# Shaping a nanobody against a 2'-5' RNA ligase

The surface covered by this nanobody lay mainly on two helical stretches of the target, a 2'-5' RNA ligase from an uncultured Gammaproteobacteria bacterium, and extended onto nearby strands and loops. Every structure and binding effect below was computed, not measured.

Target sequence: MNNTPKSFYVLYPKDKKIKDTLNAIKILSDNSQRTAAHITVRGPYSKKLTKSIVDAYSKDIANTSLHFSEVANFFDCGQNTVFFKCDDNEKLRKIWKKKGYKDFKPHITLYNGTDEVFAKKLFERLQQNFKSFDFKVDRLSFLESKSSDDMDFYRPKIETRLG

Starting nanobody: QVQLVETGGGLVQAGGSLRLSCATSGFTFGNSLMGWYRQAPGKERELVASIISWDYNIYADSVKGRFTISRDNAKNTISLEMNSLKPDDTAVYYCNIIDLSNPRNRNWGQGTQVTVSS

Predicted structure:
């Protein structure tokens, strides 16, 4: 099952306090989940964007403030996924193309696993503790995963700062 | 070296209160995730409360409204105030520190027993 490396283009927050808070929530949401908190903008795809496209996207999205007002899930789609839902944003719409999605659904994944009972309990706990927040975009980042094990928060993936 | 010592456990009647304390050393505030976990016999260790930031804490559903986590940076302690205790709260309570820059660095104390009788 070891195939071509998968490429992601992601956003991280500029504000260190927001970054640290989101990472802490993600760590508490799934001990096995190892990736830092992020919004996937594009991917996973095998083809990389050209440098000129990456530079244009990075410039357009930098310093955009994204708002999160909701904890949500994909239980209706048969996925045990719990996430913070990103509110609509015009600039993000222009660059967002996550593989497998027909509709604009930017989000920060907190849990995606096989334990349905755990996922439902986690969703309730996160809702009860939720506070809305703003996520000011630092820049577009390139993240490469060579296997499922490379998505490890404790063992950072190859990550290239873009922009 | 991070060291953690839990105190304040004991036997208490249902409806009663306890205050747990965790004396900590060998770390600085601001780059660590600190919290309380508990483990009842035959069960997995579960999160009870965690300090995410100075104004944001997370609680397990079963304890929200009854338990309060707090910290005292001058004394290097974190505390768990437990009110309206129930028999289901009976467990060994552990304080825990996770290094946010290296989350596999998880440091546990020896734990303190809390027993709630009906």
């Amino acid at each position: 099952m070891n195939n071509t490396p998968k490429s992601f283009y992601v956003l991280y927050p500029k504000d260190k306090k927001i970054k640290d808070t989101l990472n802490a929530i993600k760590i508490l949401s799934d001990n096995s989940q190892r990736t830092a908190a992020h919004i996937t903008v594009r991917g996973p795809y095998s083809k990389k964007l050209t440098k000129s496209i990456v530079d244009a996207y990075s410039k357009d999205i930098a310093n955009t403030s994204l708002h999160f007002s909701e904890v949500a899930n994909f239980f209706d789609c048969g996925q045990n996924t719990v996430f913070f839902k990103c509110d609509d944003n015009e600039k993000l719409r222009k660059i967002w193309k996550k593989k497998g999605y027909k509709d604009f659904k930017p989000h920060i994944t907190l849990y995606n696993g096989t334990d349905e009972v755990f996922a439902k309990k986690l969703f309730e706990r996160l809702q009860q503790n939720f506070k809305s927040f703003d996520f000011k975009v630092d820049r577009l980042s390139f993240l490469e995963s060579k296997s499922s094990d490379d998505m490890d928060f404790y063992r950072p993936k190859i990550e290239t700062r873009l922009g | 070296q991070v060291q953690l010592v839990e105190t304040g456990g004991g036997l208490v009647q249902a409806g009663g209160s306890l205050r747990l304390s965790c004396a900590t050393s060998g770390f600085t505030f601001g780059n660590s995730l600190m919290g309380w976990y508990r483990q009842a016999p035959g069960k997995e260790r579960e999160l009870v409360a965690s300090i995410i930031s100075w104004d944001y804490n997370i609680y397990a559903d079963s304890v929200k409204g009854r338990f309060t986590i707090s910290r005292d940076n001058a004394k290097n302690t974190i505390s768990l105030e437990m009110n309206s205790l129930k028999p289901d709260d009976t467990a060994v309570y552990y304080c825990n520190i996770i290094d946010l820059s290296n989350p596999r660095n998880r440091n546990w104390g020896q734990g303190t027993q809390v027993t709630v009788s009906s």

Numbering runs sequentially along each chain, not by an antibody scheme. Changes were always made in the binder, and each design was compared with its parent, the best design up to then. The starting nanobody could not be placed reliably on the target.

## 1. L33K and L100F

With L33K in CDR1 and L100F in CDR3, the binder was predicted to bind less avidly. One leucine became charged and the other aromatic, but neither parent nor variant had a dependable pose to explain the loss.

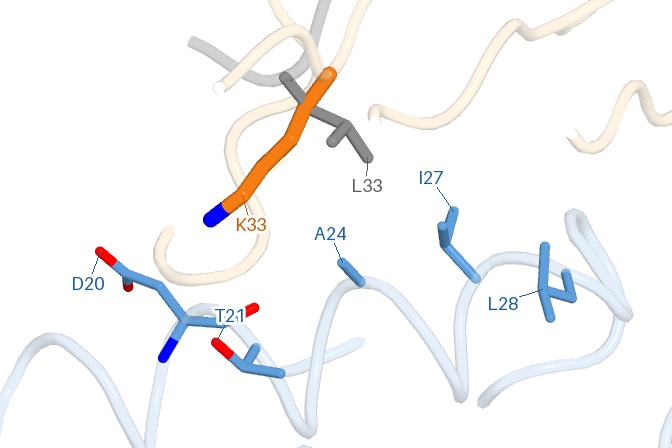
L33K beside target D20, T21, A24, I27 and L28, with the old side chain gray, the new one orange and target residues blue. Dashes in these pictures mark polar contacts in a single prediction; the text goes by what most predictions agree on, which may be fewer bonds.

## 2. Y59T and N102Q

Predicted binding after Y59T in CDR2 and N102Q in CDR3 was weaker. A ring was removed and an amide lengthened, with the binder's placement still uncertain.

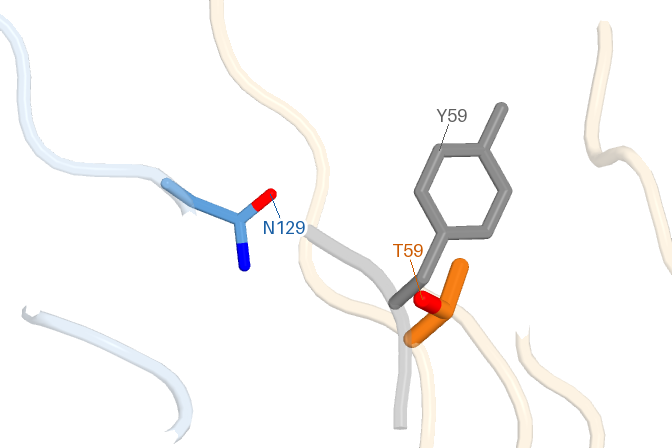
Y59T with target N129.

## 3. G30D and Y56F

The variant with G30D in CDR1 and Y56F in CDR2 was modelled as a worse binder than the parent. It gained a charge and lost a hydroxyl, but offered no trustworthy contacts to interpret.

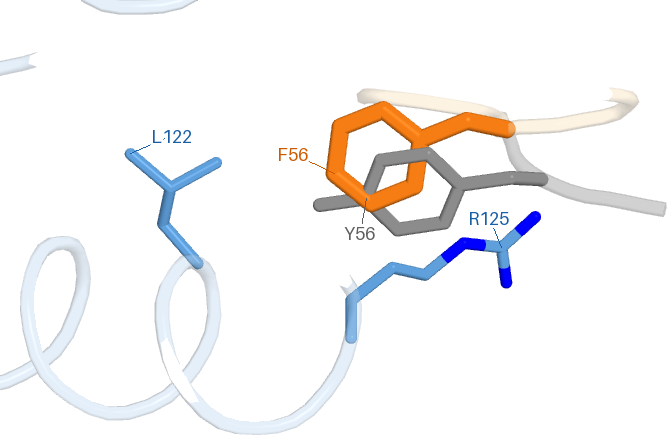
Y56F with target L122 and R125, the old binder laid onto the new pose.

## 4. L33Y

If tested, L33Y was expected to come out behind the parent. This lone change suggested that tyrosine suited the position less than leucine, although no reliable structure showed why.

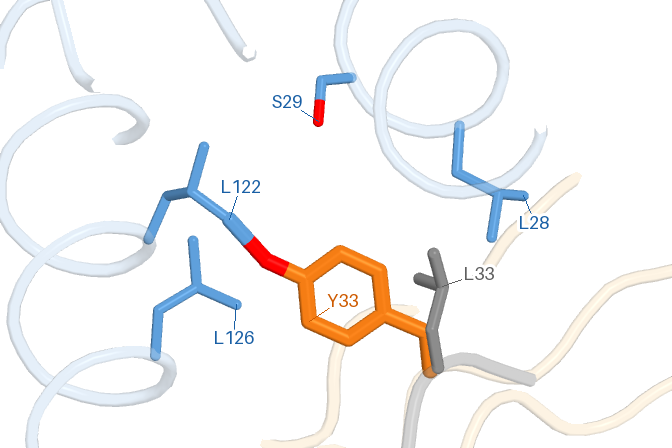
L33Y with target L28, S29, L122 and L126, the old binder laid onto the new pose.

## 5. N31R and Y56W

With N31R in CDR1 and Y56W in CDR2, the computed hold on the target was firmer, and a credible pose emerged. Binder W56 lay against target T21, I25, F84, N129 and F130 and hydrogen-bonded to the N129 backbone. Tryptophan offers a broad ring and an NH donor, a plausible match for this largely nonpolar patch.

Binder R31 made no lasting contact, but neither change was tried alone, so credit could not be assigned. Both were carried forward.

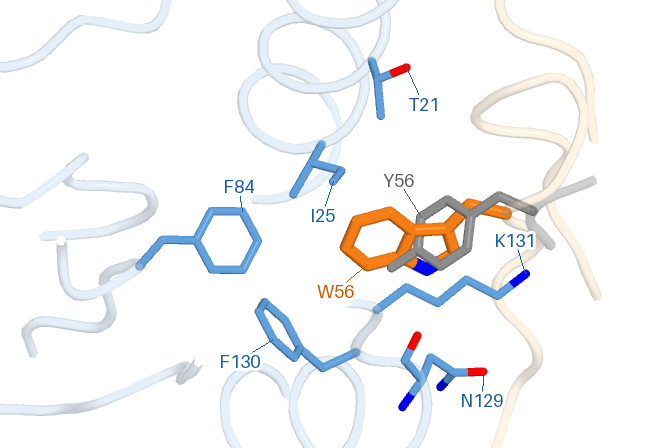
Y56W among target T21, I25, F84, N129, F130 and K131.

## 6. S53A

With S53A in CDR2, the binder was predicted to bind less avidly. The serine had only grazed target T21, yet removing its hydroxyl left the pose uncertain. So faint a contact did not explain the loss.

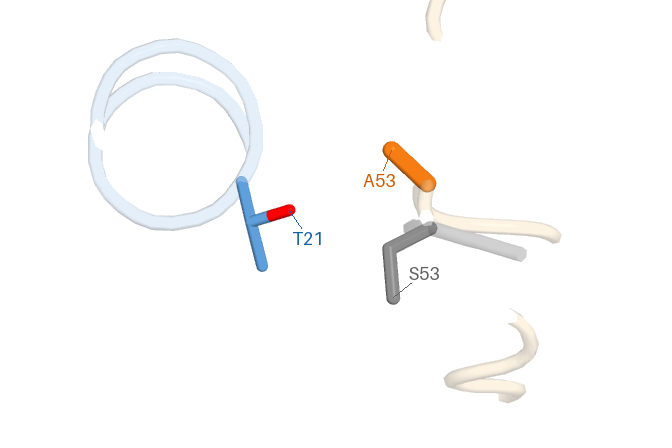
S53A with target T21.

## 7. W56F and N57D

Modelled binding after W56F and N57D in CDR2 was weaker, and the pose became unreliable. Phenylalanine lacks tryptophan's reach and hydrogen-bond donor, while aspartate added charge where binder N57 had brushed target N129. Either could have mattered.

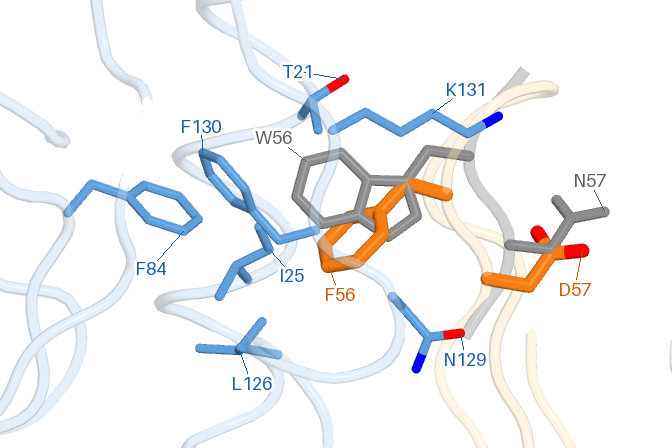
W56F and N57D with target T21, I25, F84, L126, N129, F130 and K131.

## 8. W56V and P103N

The variant with W56V and, in CDR3, P103N was predicted to be a far worse binder, with no settled pose. Valine could hardly cover the tryptophan's patch, and polar asparagine replaced a proline that had rested on target F153. Both changes plausibly cost nonpolar contact.

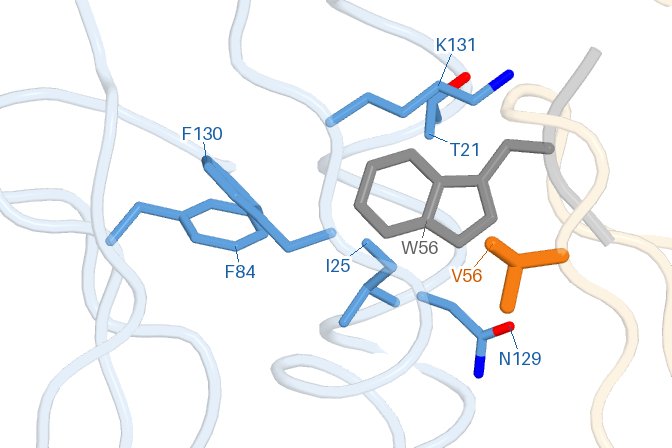
W56V with target T21, I25, F84, N129, F130 and K131.

## 9. D55Q and P103T

If tested, D55Q in CDR2 with P103T was expected to fall behind the parent. Binder D55 had formed a backbone hydrogen bond with target K131, and the proline had met target F153. Both changes could have altered loop shape, but the variant's placement was too doubtful to tell.

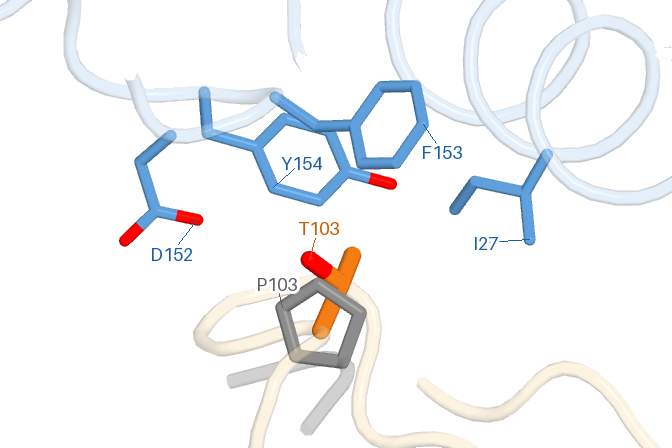
P103T with target I27, D152, F153 and Y154.

## 10. W54E and R106E

With W54E in CDR2 and R106E in CDR3, the computed hold was far looser. Binder W54 had leaned on target K17, and binder R106 had skimmed target I27. The pair made the binder markedly more negative and left no dependable pose, so their separate effects were unknown.

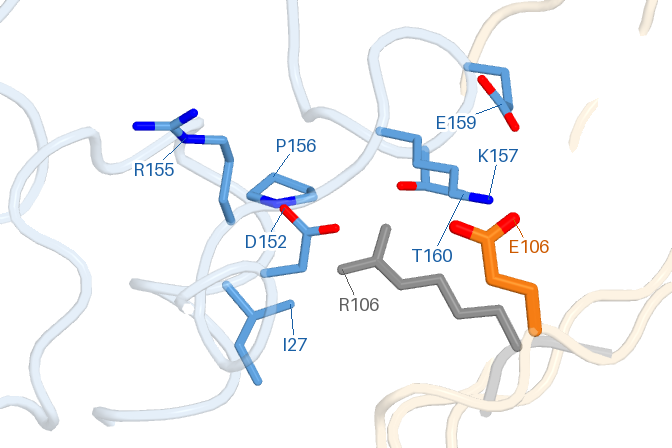
R106E with target I27, D152, R155, K157 and E159, the variant laid onto the earlier design's pose.

## 11. I52V

With I52V in CDR2, the binder was predicted to bind far more avidly. Isoleucine had contacted target T21, A24, I25 and L28; valine, one carbon smaller, kept all but L28. Elsewhere, binder framework residue L47 gained contact with target R125, and binder W56 reached target F133. Trimming the side chain probably let the surrounding surfaces settle closer together. This design became the parent.

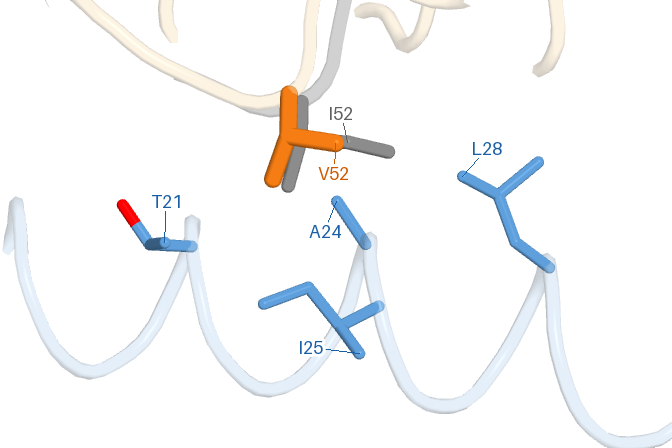
I52V with target T21, A24, I25 and L28.

## 12. I98V

Predicted binding after I98V in CDR3 was about the same. Both side chains only brushed target I27, so the same trim apparently mattered little at this marginal contact. A hydrogen bond appeared between binder R106 and target N31 without clear benefit, and the parent was retained.

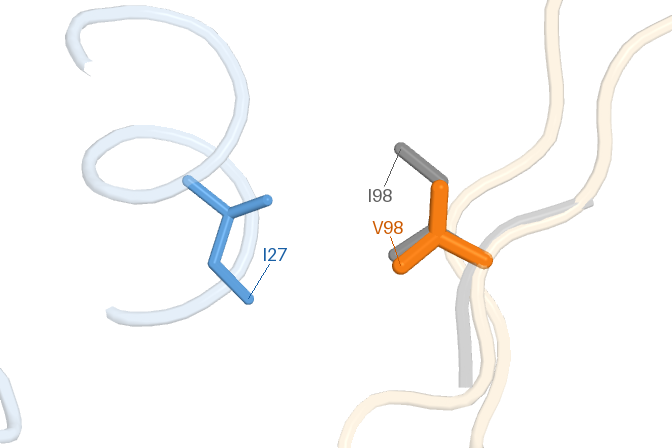
I98V with target I27.

## 13. S53A

On the V52 parent, the S53A variant was modelled as a far worse binder. Serine and alanine both sat against target T21, so the contacts again left the loss unexplained.

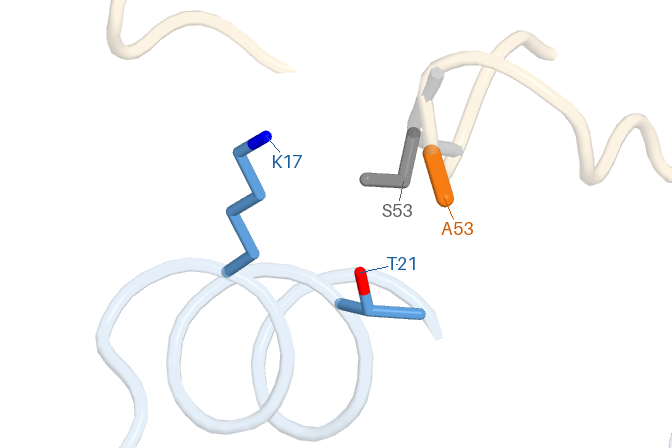
S53A with target K17 and T21.

## 14. S53A and W54E

If tested, S53A with W54E was expected to come out far ahead of the parent. Binder A53 kept the contact with target T21, while neither tryptophan nor glutamate at 54 touched the target steadily. The bond from binder R106 to target N31 reappeared, though it had brought no clear gain in design 12.

Comparison with design 13 isolated W54E as the helpful change when A53 was present. Glutamate may have suited an exposed position near positively charged target K17, but no salt bridge supported that inference, and W54E had fared badly alongside R106E on an earlier parent. Both changes were carried forward.

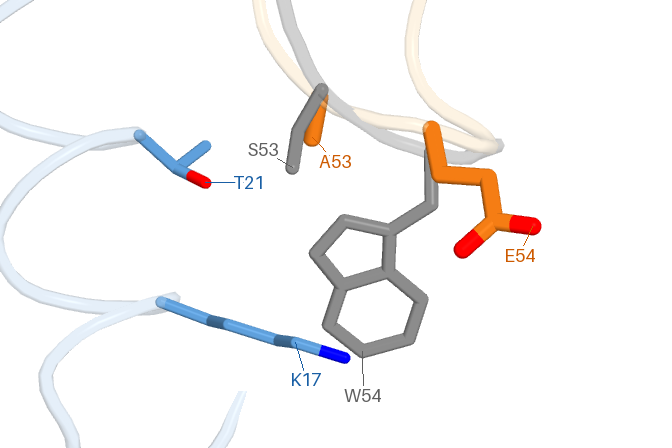
S53A and W54E with target K17 and T21.

## 15. P103W

With P103W, the computed hold was far looser, and the pose became uncertain. In the parent, the proline nestled against target I27, F153 and Y154. Tryptophan may have been too bulky, or the loop may have needed proline's backbone constraint.

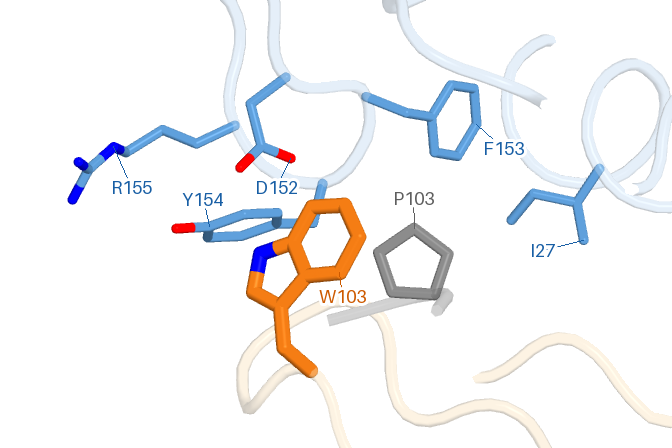
P103W with target I27, D152, F153, Y154 and R155, the variant laid onto the earlier design's pose.

## 16. P103Y and R104N

With P103Y and R104N in CDR3, the binder was predicted to bind far less avidly. The pose shifted: binder Y103 left the proline's site for target T21, making contact and a backbone hydrogen bond there. Binder position 104 traded a glancing contact with target R34 for one with K17, and binder R106 lost its bond to target N31. The new contacts apparently could not replace the old arrangement.

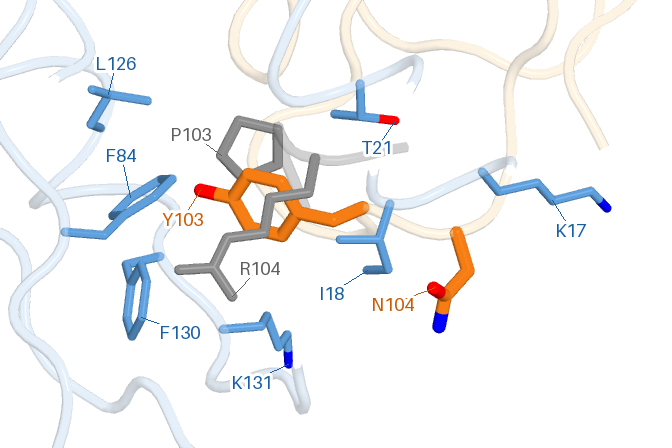
P103Y and R104N with target K17, I18, T21, F84 and F130, the old binder laid onto the new pose.

## 17. L33I and S50R

Modelled binding after L33I and, in CDR2, S50R was far weaker, with no reliable pose. Binder L33 had covered target A24, I27 and L28, and binder S50 had adjoined L28. Isoleucine's different branching or arginine's bulk and charge could each have disturbed this nonpolar patch.

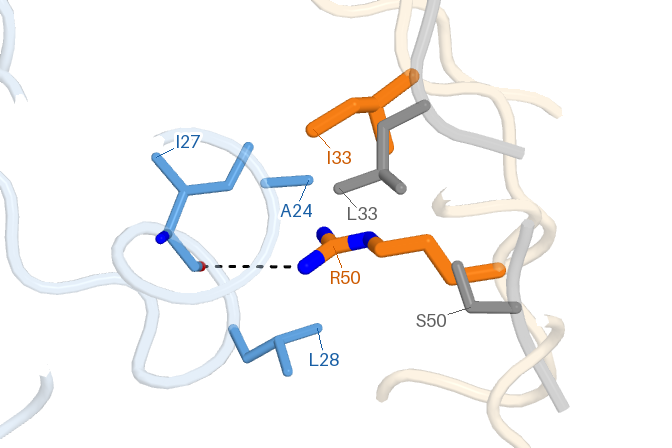
L33I and S50R with target A24, I27 and L28.

## What the target wants

Design 14 was the best overall, carrying N31R, I52V, S53A, W54E and Y56W. It had a confidently modelled interface and was predicted to bind far better than the start.

Final nanobody: QVQLVETGGGLVQAGGSLRLSCATSGFTFGRSLMGWYRQAPGKERELVASIVAEDWNIYADSVKGRFTISRDNAKNTISLEMNSLKPDDTAVYYCNIIDLSNPRNRNWGQGTQVTVSS

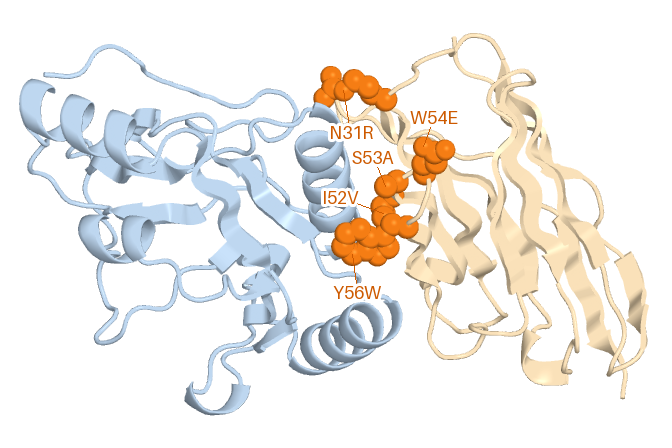
The whole final complex, target pale blue and binder pale orange, with side chains that differ from the start as orange spheres.

The predictions favored compact side chains along the target helix spanning D20 to L28: binder L33, S50, V52 and L100, with I58 bridging to target R125 and N129. They favored tryptophan at binder position 56, covering target T21, I25, F130, K131 and F133 and hydrogen-bonding to the N129 backbone. At 103 they favored proline against target I27, F153 and Y154; every design replacing it fared worse.

Polar contacts completed the model. Binder R31 formed a salt bridge with target D20, despite lying near like-charged K16, and binder D55 and Y59 made backbone hydrogen bonds with target K131 and N129, respectively.

The predictions argued against extra bulk at binder positions 52 and 103, tyrosine at 33, and S53A without W54E. Less certainly, because the evidence came from paired changes, they discouraged a smaller residue at 56, positive charge at 33 or 50, and charge reversal at 106.